# Mutating a minibinder against a bacterial tetratricopeptide repeat protein

Target, a bacterial tetratricopeptide repeat protein or one domain of it: MERQDLVLLMEAGYVYMGMGRFDEAREVFEGISVLSPASEIPLVALGTVFFATKQFERAVAFYKKALALKGDSSFARAYLGEALLFKGKKSEGIKELEKASLLDPSGTAGEFARSLMEAVKNGFVPPTKESHA

Starting minibinder, 93 residues: SRSDFDEKYEKVHFSGFGDGGEVFDLAQEAMQNDDFKDILEELEEVLDKILEILKEIEKKPDDDDVKELLKKLKKLLKPLQKPLREFRRIFRR

The predicted pose of the binder on its target:
Amino acid sequence: MERQDLVLLMEAGYVYMGMGRFDEAREVFEGISVLSPASEIPLVALGTVFFATKQFERAVAFYKKALALKGDSSFARAYLGEALLFKGKKSEGIKELEKASLLDPSGTAGEFARSLMEAVKNGFVPPTKESHA
Amino acid sequence: SRSDFDEKYEKVHFSGFGDGGEVFDLAQEAMQNDDFKDILEELEEVLDKILEILKEIEKKPDDDDVKELLKKLKKLLKPLQKPLREFRRIFRR
Repeated sequence: MERQDLVLLMEAGYVYMGMGRFDEAREVFEGISVLSPASEIPLVALGTVFFATKQFERAVAFYKKALALKGDSSFARAYLGEALLFKGKKSEGIKELEKASLLDPSGTAGEFARSLMEAVKNGFVPPTKESHA
Repeated sequence: SRSDFDEKYEKVHFSGFGDGGEVFDLAQEAMQNDDFKDILEELEEVLDKILEILKEIEKKPDDDDVKELLKKLKKLLKPLQKPLREFRRIFRR
């Protein structure tokens, strides 16, 4: 699949996300993952759908699948760390955020990871329970 | 401070590929404003067609069926691009 086609299909999924149509967003990203089975990008997006619906264990699973395809994905590392924090696994979460910071010292994923670690240091305690649907 | 983090967090969280964060924010704002109802409906029409094709591909049909579905999907990407650009232009005003 051409990169431009991937970008447009991913944006379709993000429109559904912004509309709160999370089931449709998930189905878009699942379809993209079938079309691009070697790409970690739709797997990271699936993680964000599950994270947005507070299904943190499922989010972790998809971020780990993304890392199995691209181990140096700074976004997958950062979002995995985040999901682990929200799942109640503080130590594991911080370790992944530190990895994301090292992988991306000047970019968006690294900045997110460092900001989240700073928030935790300053007393941020994420909820540890999944939301009801 | 938690409220400040939540605001920064949303913007960063969806910025990982393409203009995902911008598109997400635009869609959220459009859902709250009836002035954008027509452009959002136009966008949804194309999106729902794309979704139906992706759902069929997800069933992992025969190779010949996948090739035909891919042709249909590619024909929808150009019509998708136009309303997305218009969507962005409206919010830049």

The site is mostly helical. Target Leu8, Leu9, Ala12, Val15, Tyr16, Met19, Val28 and Leu35 form a hydrophobic surface for binder helices 2, 3 and 4, bordered by the target's charged Asp5, Glu11, Arg21, Glu27 and Glu30. Binder helix 1 reaches a second patch around target Tyr79, Glu82, Phe112 and Leu116. All structures and binding outcomes here are computed, with no experiment behind them.

## Design 1: L43M + L47I + L54Y

Predicted affinity decreases relative to the starting design, which remains the current lead. Binder Met43 gains packing against target Ala12, Val15 and Tyr16, but binder Ile47 loses target Val15, and binder Tyr54 trades target Val28 for Leu35. Binder Asp48 also loses its hydrogen bonds to target Tyr16, which may outweigh the added packing.

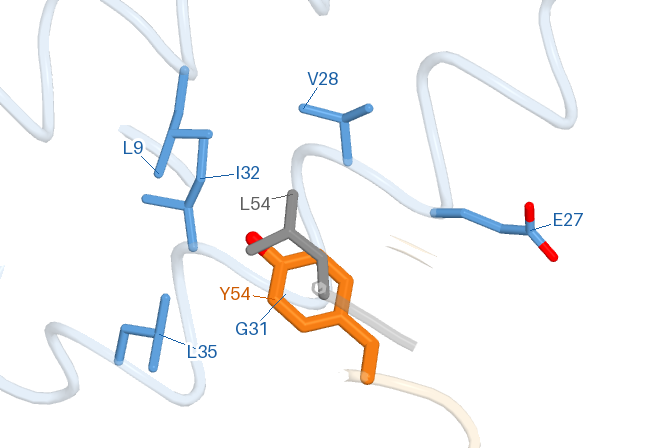
L54Y near target Val28, Gly31 and Leu35, with the old side chain gray, the new one orange and target residues blue. Only one of the repeated predictions is pictured each time, with dashes for its possible hydrogen bonds; the discussion ignores those that don't recur across predictions.

## Design 2: F14D + I57Q + L73M

This design is expected to be a much weaker binder. In the current lead, binder Phe14 touches target Met17, binder Ile57 meets target Val34 and Leu35, and binder Leu73 meets target Leu9. The variant cannot be placed reliably, so a penalty for making hydrophobic contacts polar is only an inference.

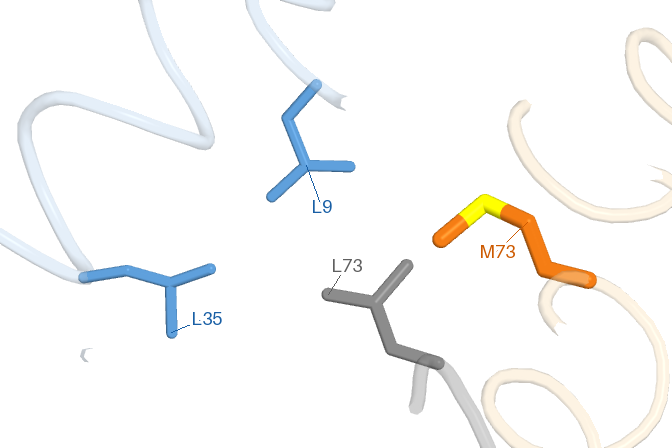
L73M near target Leu9 and Leu35, with the variant overlaid on the earlier pose.

## Design 3: M31T + E58I + L73Y

The combination underperforms in silico. Binder Thr31 and Tyr73 preserve contact with target Met19 and Leu9, respectively, while binder Ile58 removes a negative charge beside target Glu27 and Glu30. These contacts do not explain the decline.

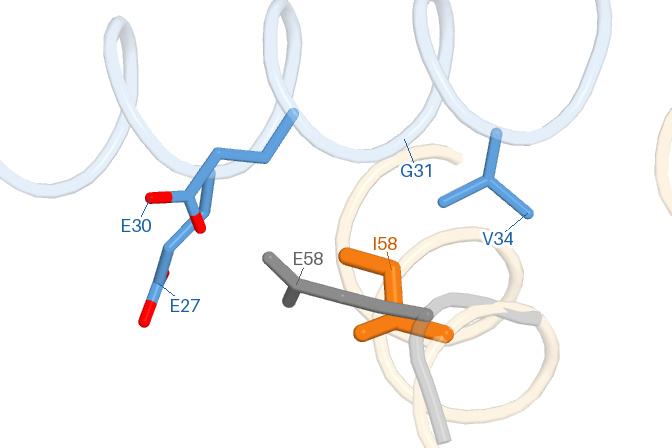
E58I beside target Glu27, Glu30 and Gly31.

## Design 4: F5W + L47H + L80I

These mutations are predicted to impair binding severely, and no dependable model of the complex emerges. Originally, binder Phe5 rests on target Leu116 and Ala119, binder Leu80 on target Leu8, and binder Leu47 on target Ala12, Val15 and Tyr16. Polar histidine may suit that last patch poorly, though its effect is not isolated.

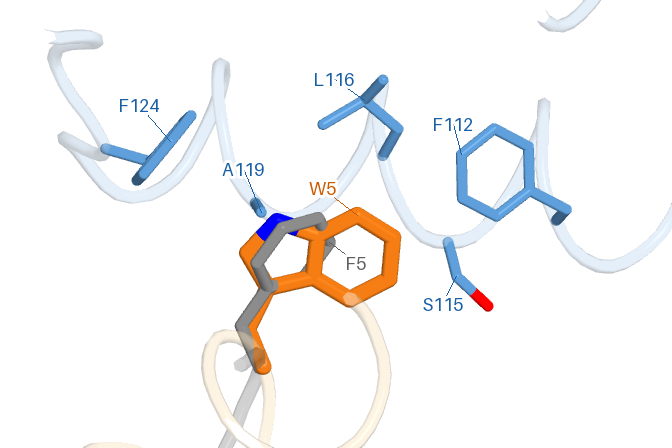
F5W near target Leu116, Ala119 and Phe124.

## Design 5: F14Y + L47I + R88H

Predicted affinity increases, and this becomes the current lead. Binder Ile47 retains leucine's packing on target Ala12, Val15 and Tyr16 and its backbone hydrogen bond to that tyrosine. Binder Tyr14 leaves target Met17 and grazes target Tyr14, while binder His88 reduces a salt bridge with target Glu11 to a light touch. Binder Leu51 gains target Val28, but the contacts offer no clear cause for the improvement.

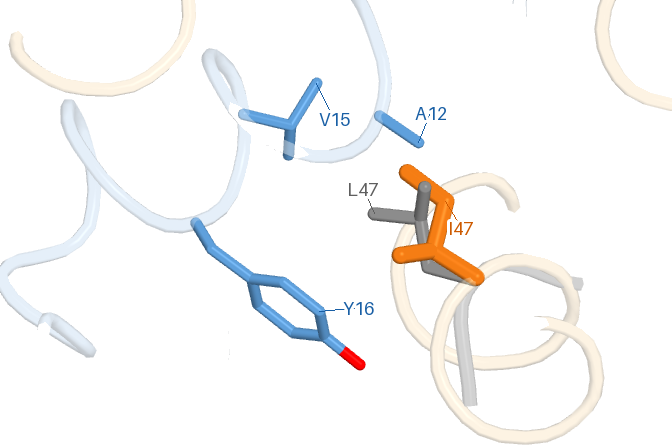
L47I against target Ala12, Val15 and Tyr16.

## Design 6: K11L + L84Q + H88E

The set is predicted to destabilize the complex greatly. Binder Gln84 replaces leucine's packing on target Glu11 with a hydrogen bond, while binder Leu11 and Glu88 make no lasting contact. Lost hydrophobic packing and an added acid near target Glu11 could both contribute.

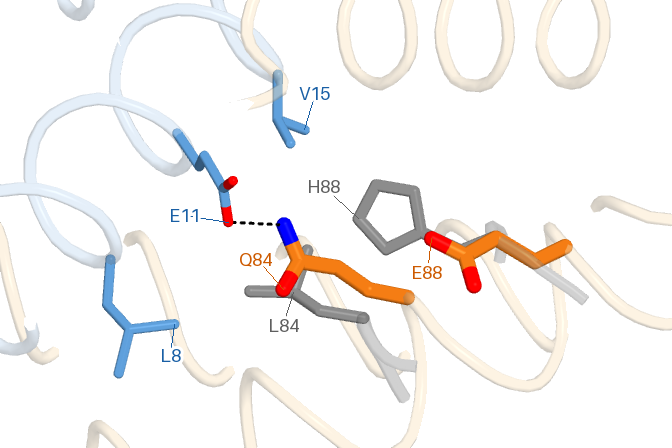
L84Q and H88E near target Leu8, Glu11 and Val15.

## Design 7: R2H + Y14E + E44Y

A weaker binder is expected. Binder Tyr44 still lies against target Met19 but cannot reproduce glutamate's salt bridge to target Arg21, and binder Asp48 loses its bridge too. Binder His2 and Glu14 have no steady partners. Losing charge pairing at the arginine is a plausible cost.

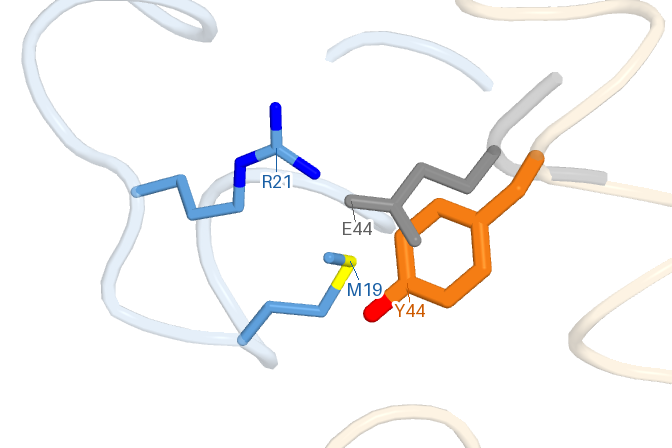
E44Y beside target Met19 and Arg21.

## Design 8: L54M + K74L + L84D

Predicted affinity decreases sharply. Binder Met54 extends its packing to target Leu9, Ile32 and Leu35. However, binder Leu74 gives up the salt bridge to target Asp5, and binder Asp84 disengages from target Glu11. Removing a positive charge and adding a negative one probably suits this acidic edge badly.

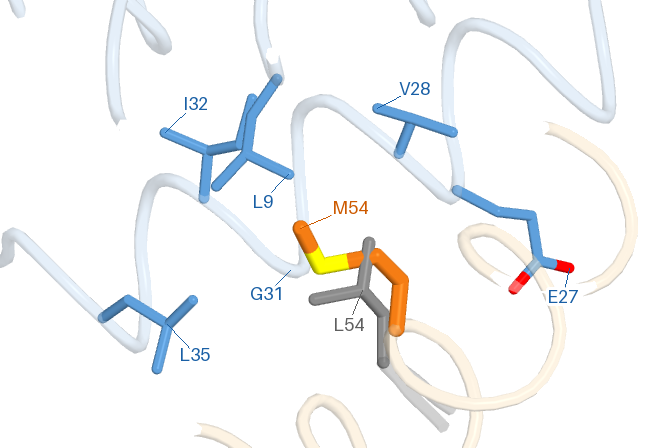
L54M among target Leu9, Val28, Gly31, Ile32 and Leu35.

## Design 9: L51V + L54I + L77F

This variant underperforms in silico. The shorter binder Val51 loses target Tyr16, Glu24 and Val28, and binder Ile54 also releases target Val28. Binder Phe77 keeps leucine's partners. Thinner packing along helix 3 may be responsible, although binder Phe17 loses contacts as well.

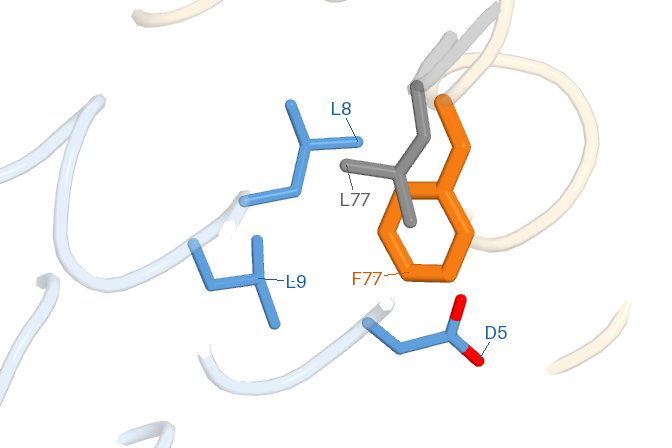
L77F against target Asp5, Leu8 and Leu9.

## Design 10: V12Q + I50V + L80K

Binding is predicted to be severely impaired, with no trustworthy placement of the binder. Beforehand, binder Val12 only brushes target Tyr79, binder Ile50 target Leu9, and binder Leu80 target Leu8 and Ala12. A lysine beside that nonpolar surface may be costly, but these light contacts cannot establish why the design declines.

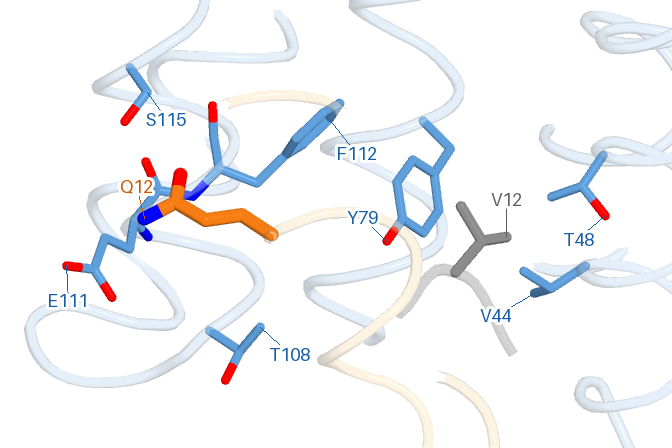
V12Q near target Tyr79 and Phe112, with the variant overlaid on the earlier pose.

## Design 11: V23D + L54V + Q81G

This is expected to be a far weaker binder. Binder Asp23 loses valine's packing on target Glu11, Tyr14 and Val15, and the pose shifts. Binder Val54 exchanges target Val28 for Val34 and Leu35, while binder Gly81 hardly reaches target Leu8. Aspartate may be repelled by target Glu11, and glycine may loosen helix 4.

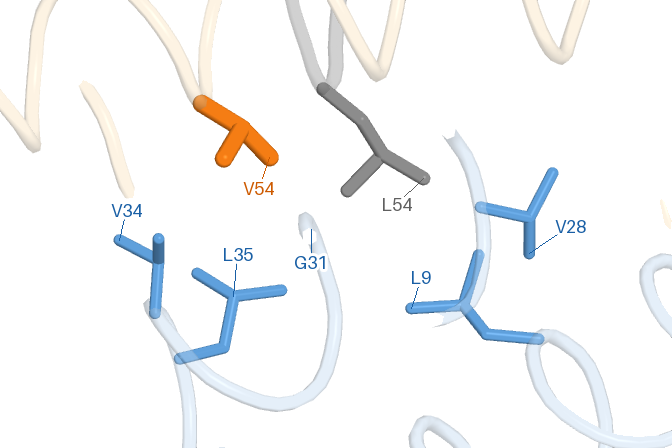
L54V near target Val28, Gly31, Val34 and Leu35.

## Design 12: F5W + V12L + S15A

Predicted affinity is essentially unchanged, so the current lead stays. Binder Trp5 meets target Ala119 instead of Leu116 and Phe124. Binder Leu12 and Ala15 skim more of the patch around target Tyr79 than their predecessors, but neither packs firmly.

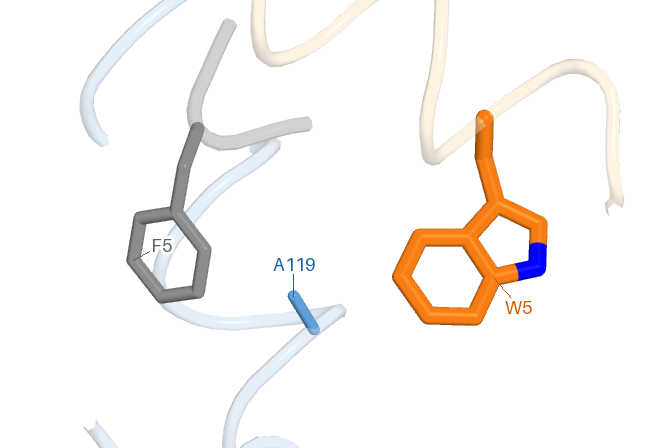
F5W beside target Ala119, with the old binder overlaid on the new pose.

## Design 13: K11R + I47M + L54I

The design roughly matches the current lead in silico and is not carried forward. Unlike the lysine, binder Arg11 engages the target, including a salt bridge to target Glu82 and a hydrogen bond to target Tyr63. Binder Met47 preserves isoleucine's contacts. Binder Leu51 loses target Tyr16 and Val28, and binder Ile54 loses target Gly31, so gains and losses may cancel.

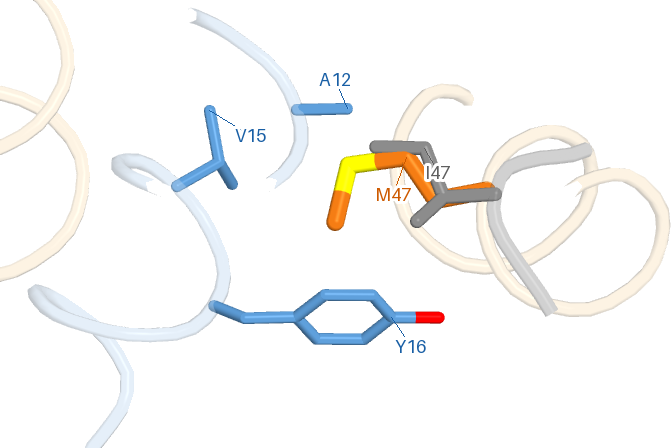
I47M against target Ala12, Val15 and Tyr16.

## Design 14: V12S + I47V + L84A

These mutations are predicted to destabilize the complex markedly. Binder Val47 keeps the same partners and binder Ser12 remains peripheral, but binder Ala84 no longer reaches target Glu11. Each side chain shrinks, so reduced hydrophobic bulk is a possible cause.

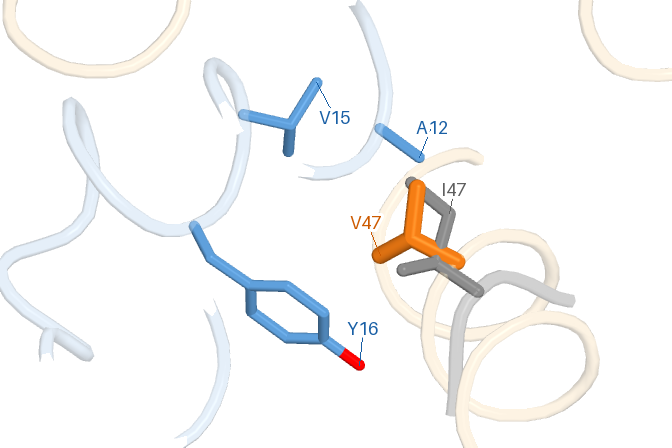
I47V against target Ala12, Val15 and Tyr16.

## Design 15: S1V + L40V + E44N

Predicted affinity decreases. Binder Asn44 hydrogen-bonds to target Tyr16 and Arg21, replacing glutamate's salt bridge and its packing on target Met19. Binder Val40 still touches that methionine, and binder Val1 stays unengaged. The lost charge may matter, but the pose also shifts and binder Phe17 leaves target Arg3, Leu6 and Val7.

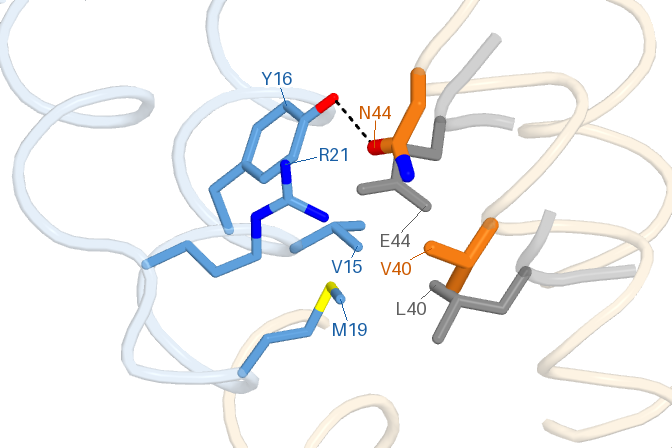
E44N and L40V near target Tyr16, Met19 and Arg21.

## Design 16: V12L + F24V + Q28M

The variant outperforms the current lead in silico and replaces it. Where valine only grazes target Tyr79, binder Leu12 settles against target Phe112 and Leu116. Binder Val24 moves from target Met17 and Gly18 to target Tyr14, and binder Met28 retains target Gly18. Binder Tyr9, His13 and Phe17 gain aromatic partners, suggesting that helix 1 seats better. V12L also appears in design 12 without benefit, so its value may depend on the accompanying mutations.

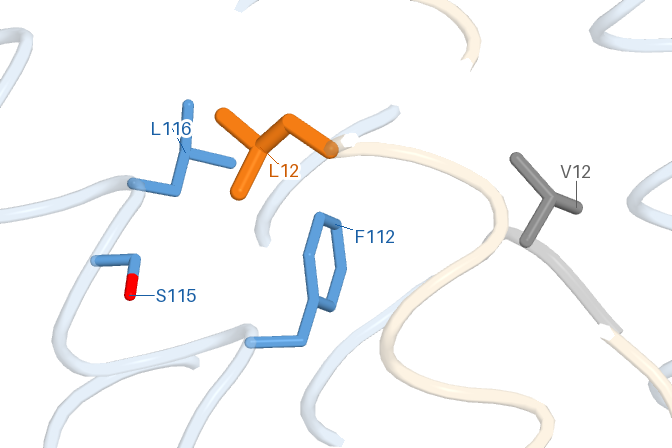
V12L near target Phe112, Ser115 and Leu116, with the old binder overlaid on the new pose.

## Design 17: R2I + S15A + V23I

The changes are predicted to impair binding. Binder Ile23 keeps valine's partners, binder Ile2 remains unengaged, and binder Ala15 gains a backbone hydrogen bond to target Tyr79. Binder Tyr9 loses target Phe124 and binder Leu12 loses target Leu116, perhaps undoing part of helix 1's improved fit.

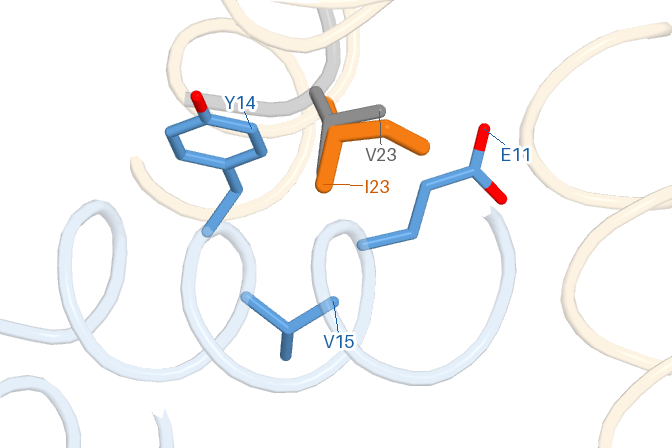
V23I against target Glu11, Tyr14 and Val15.

## Design 18: I47P + E58R + L77R

A much weaker binder is expected. Binder Arg58 turns a like-charge approach to target Glu30 into a salt bridge, and binder Arg77 pairs with target Asp5 but loses target Leu9. Binder Pro47 retains isoleucine's contacts. Proline strain in helix 3 and a charge beside the target's leucines probably outweigh the new bridges.

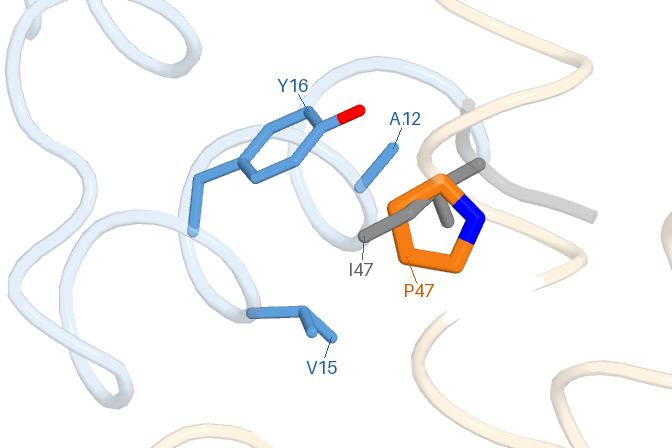
I47P against target Ala12, Val15 and Tyr16.

## Final design: V12L + F14Y + F24V + Q28M + L47I + R88H

Design 16, which inherits the mutations of design 5, is the best overall. Its interface is modelled with confidence, and it is expected to be a far stronger binder than the start.

Final sequence: SRSDFDEKYEKLHYSGFGDGGEVVDLAMEAMQNDDFKDILEELEEVIDKILEILKEIEKKPDDDDVKELLKKLKKLLKPLQKPLREFHRIFRR

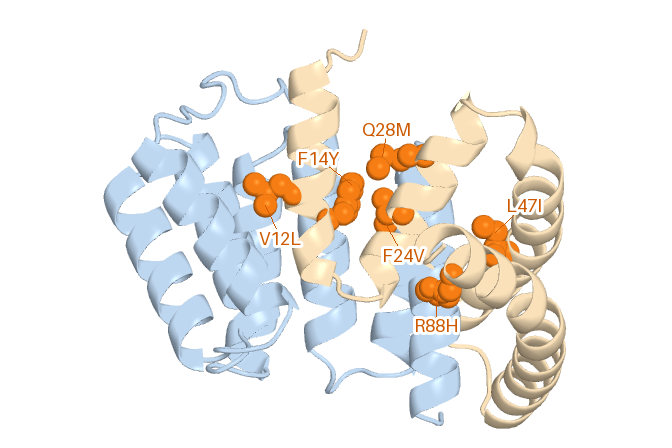
The final complex, with the target pale blue, the binder pale orange and side chains that differ from the start as orange spheres.

## What this target wants from a binder

Mutations come in groups here, so preferences at single positions are inferred. The predictions favor aliphatic side chains over the central surface: binder Val23 on target Val15, binder Leu51 and Leu54 on target Val28, and binder Leu77 on target Leu8 and Leu9. Binder position 47, facing target Ala12, Val15 and Tyr16, can accommodate leucine, isoleucine or methionine. Leucine is favored at binder position 84, where every replacement accompanies a large predicted loss.

At the second patch, the best model places binder Leu12 against target Phe112 and Leu116, while binder Tyr9 and His13 combine ring packing with hydrogen bonds to target Glu82. Around the rim, the predictions favor acidic binder Glu44 and Asp48 opposite target Arg21, and basic binder Lys55 and Lys74 opposite target Glu27 and Asp5.

They disfavor acids near target Glu11, charges in place of hydrophobic contacts, and proline or glycine introduced into helices 3 and 4. New salt bridges or extra packing do not reliably compensate for those changes.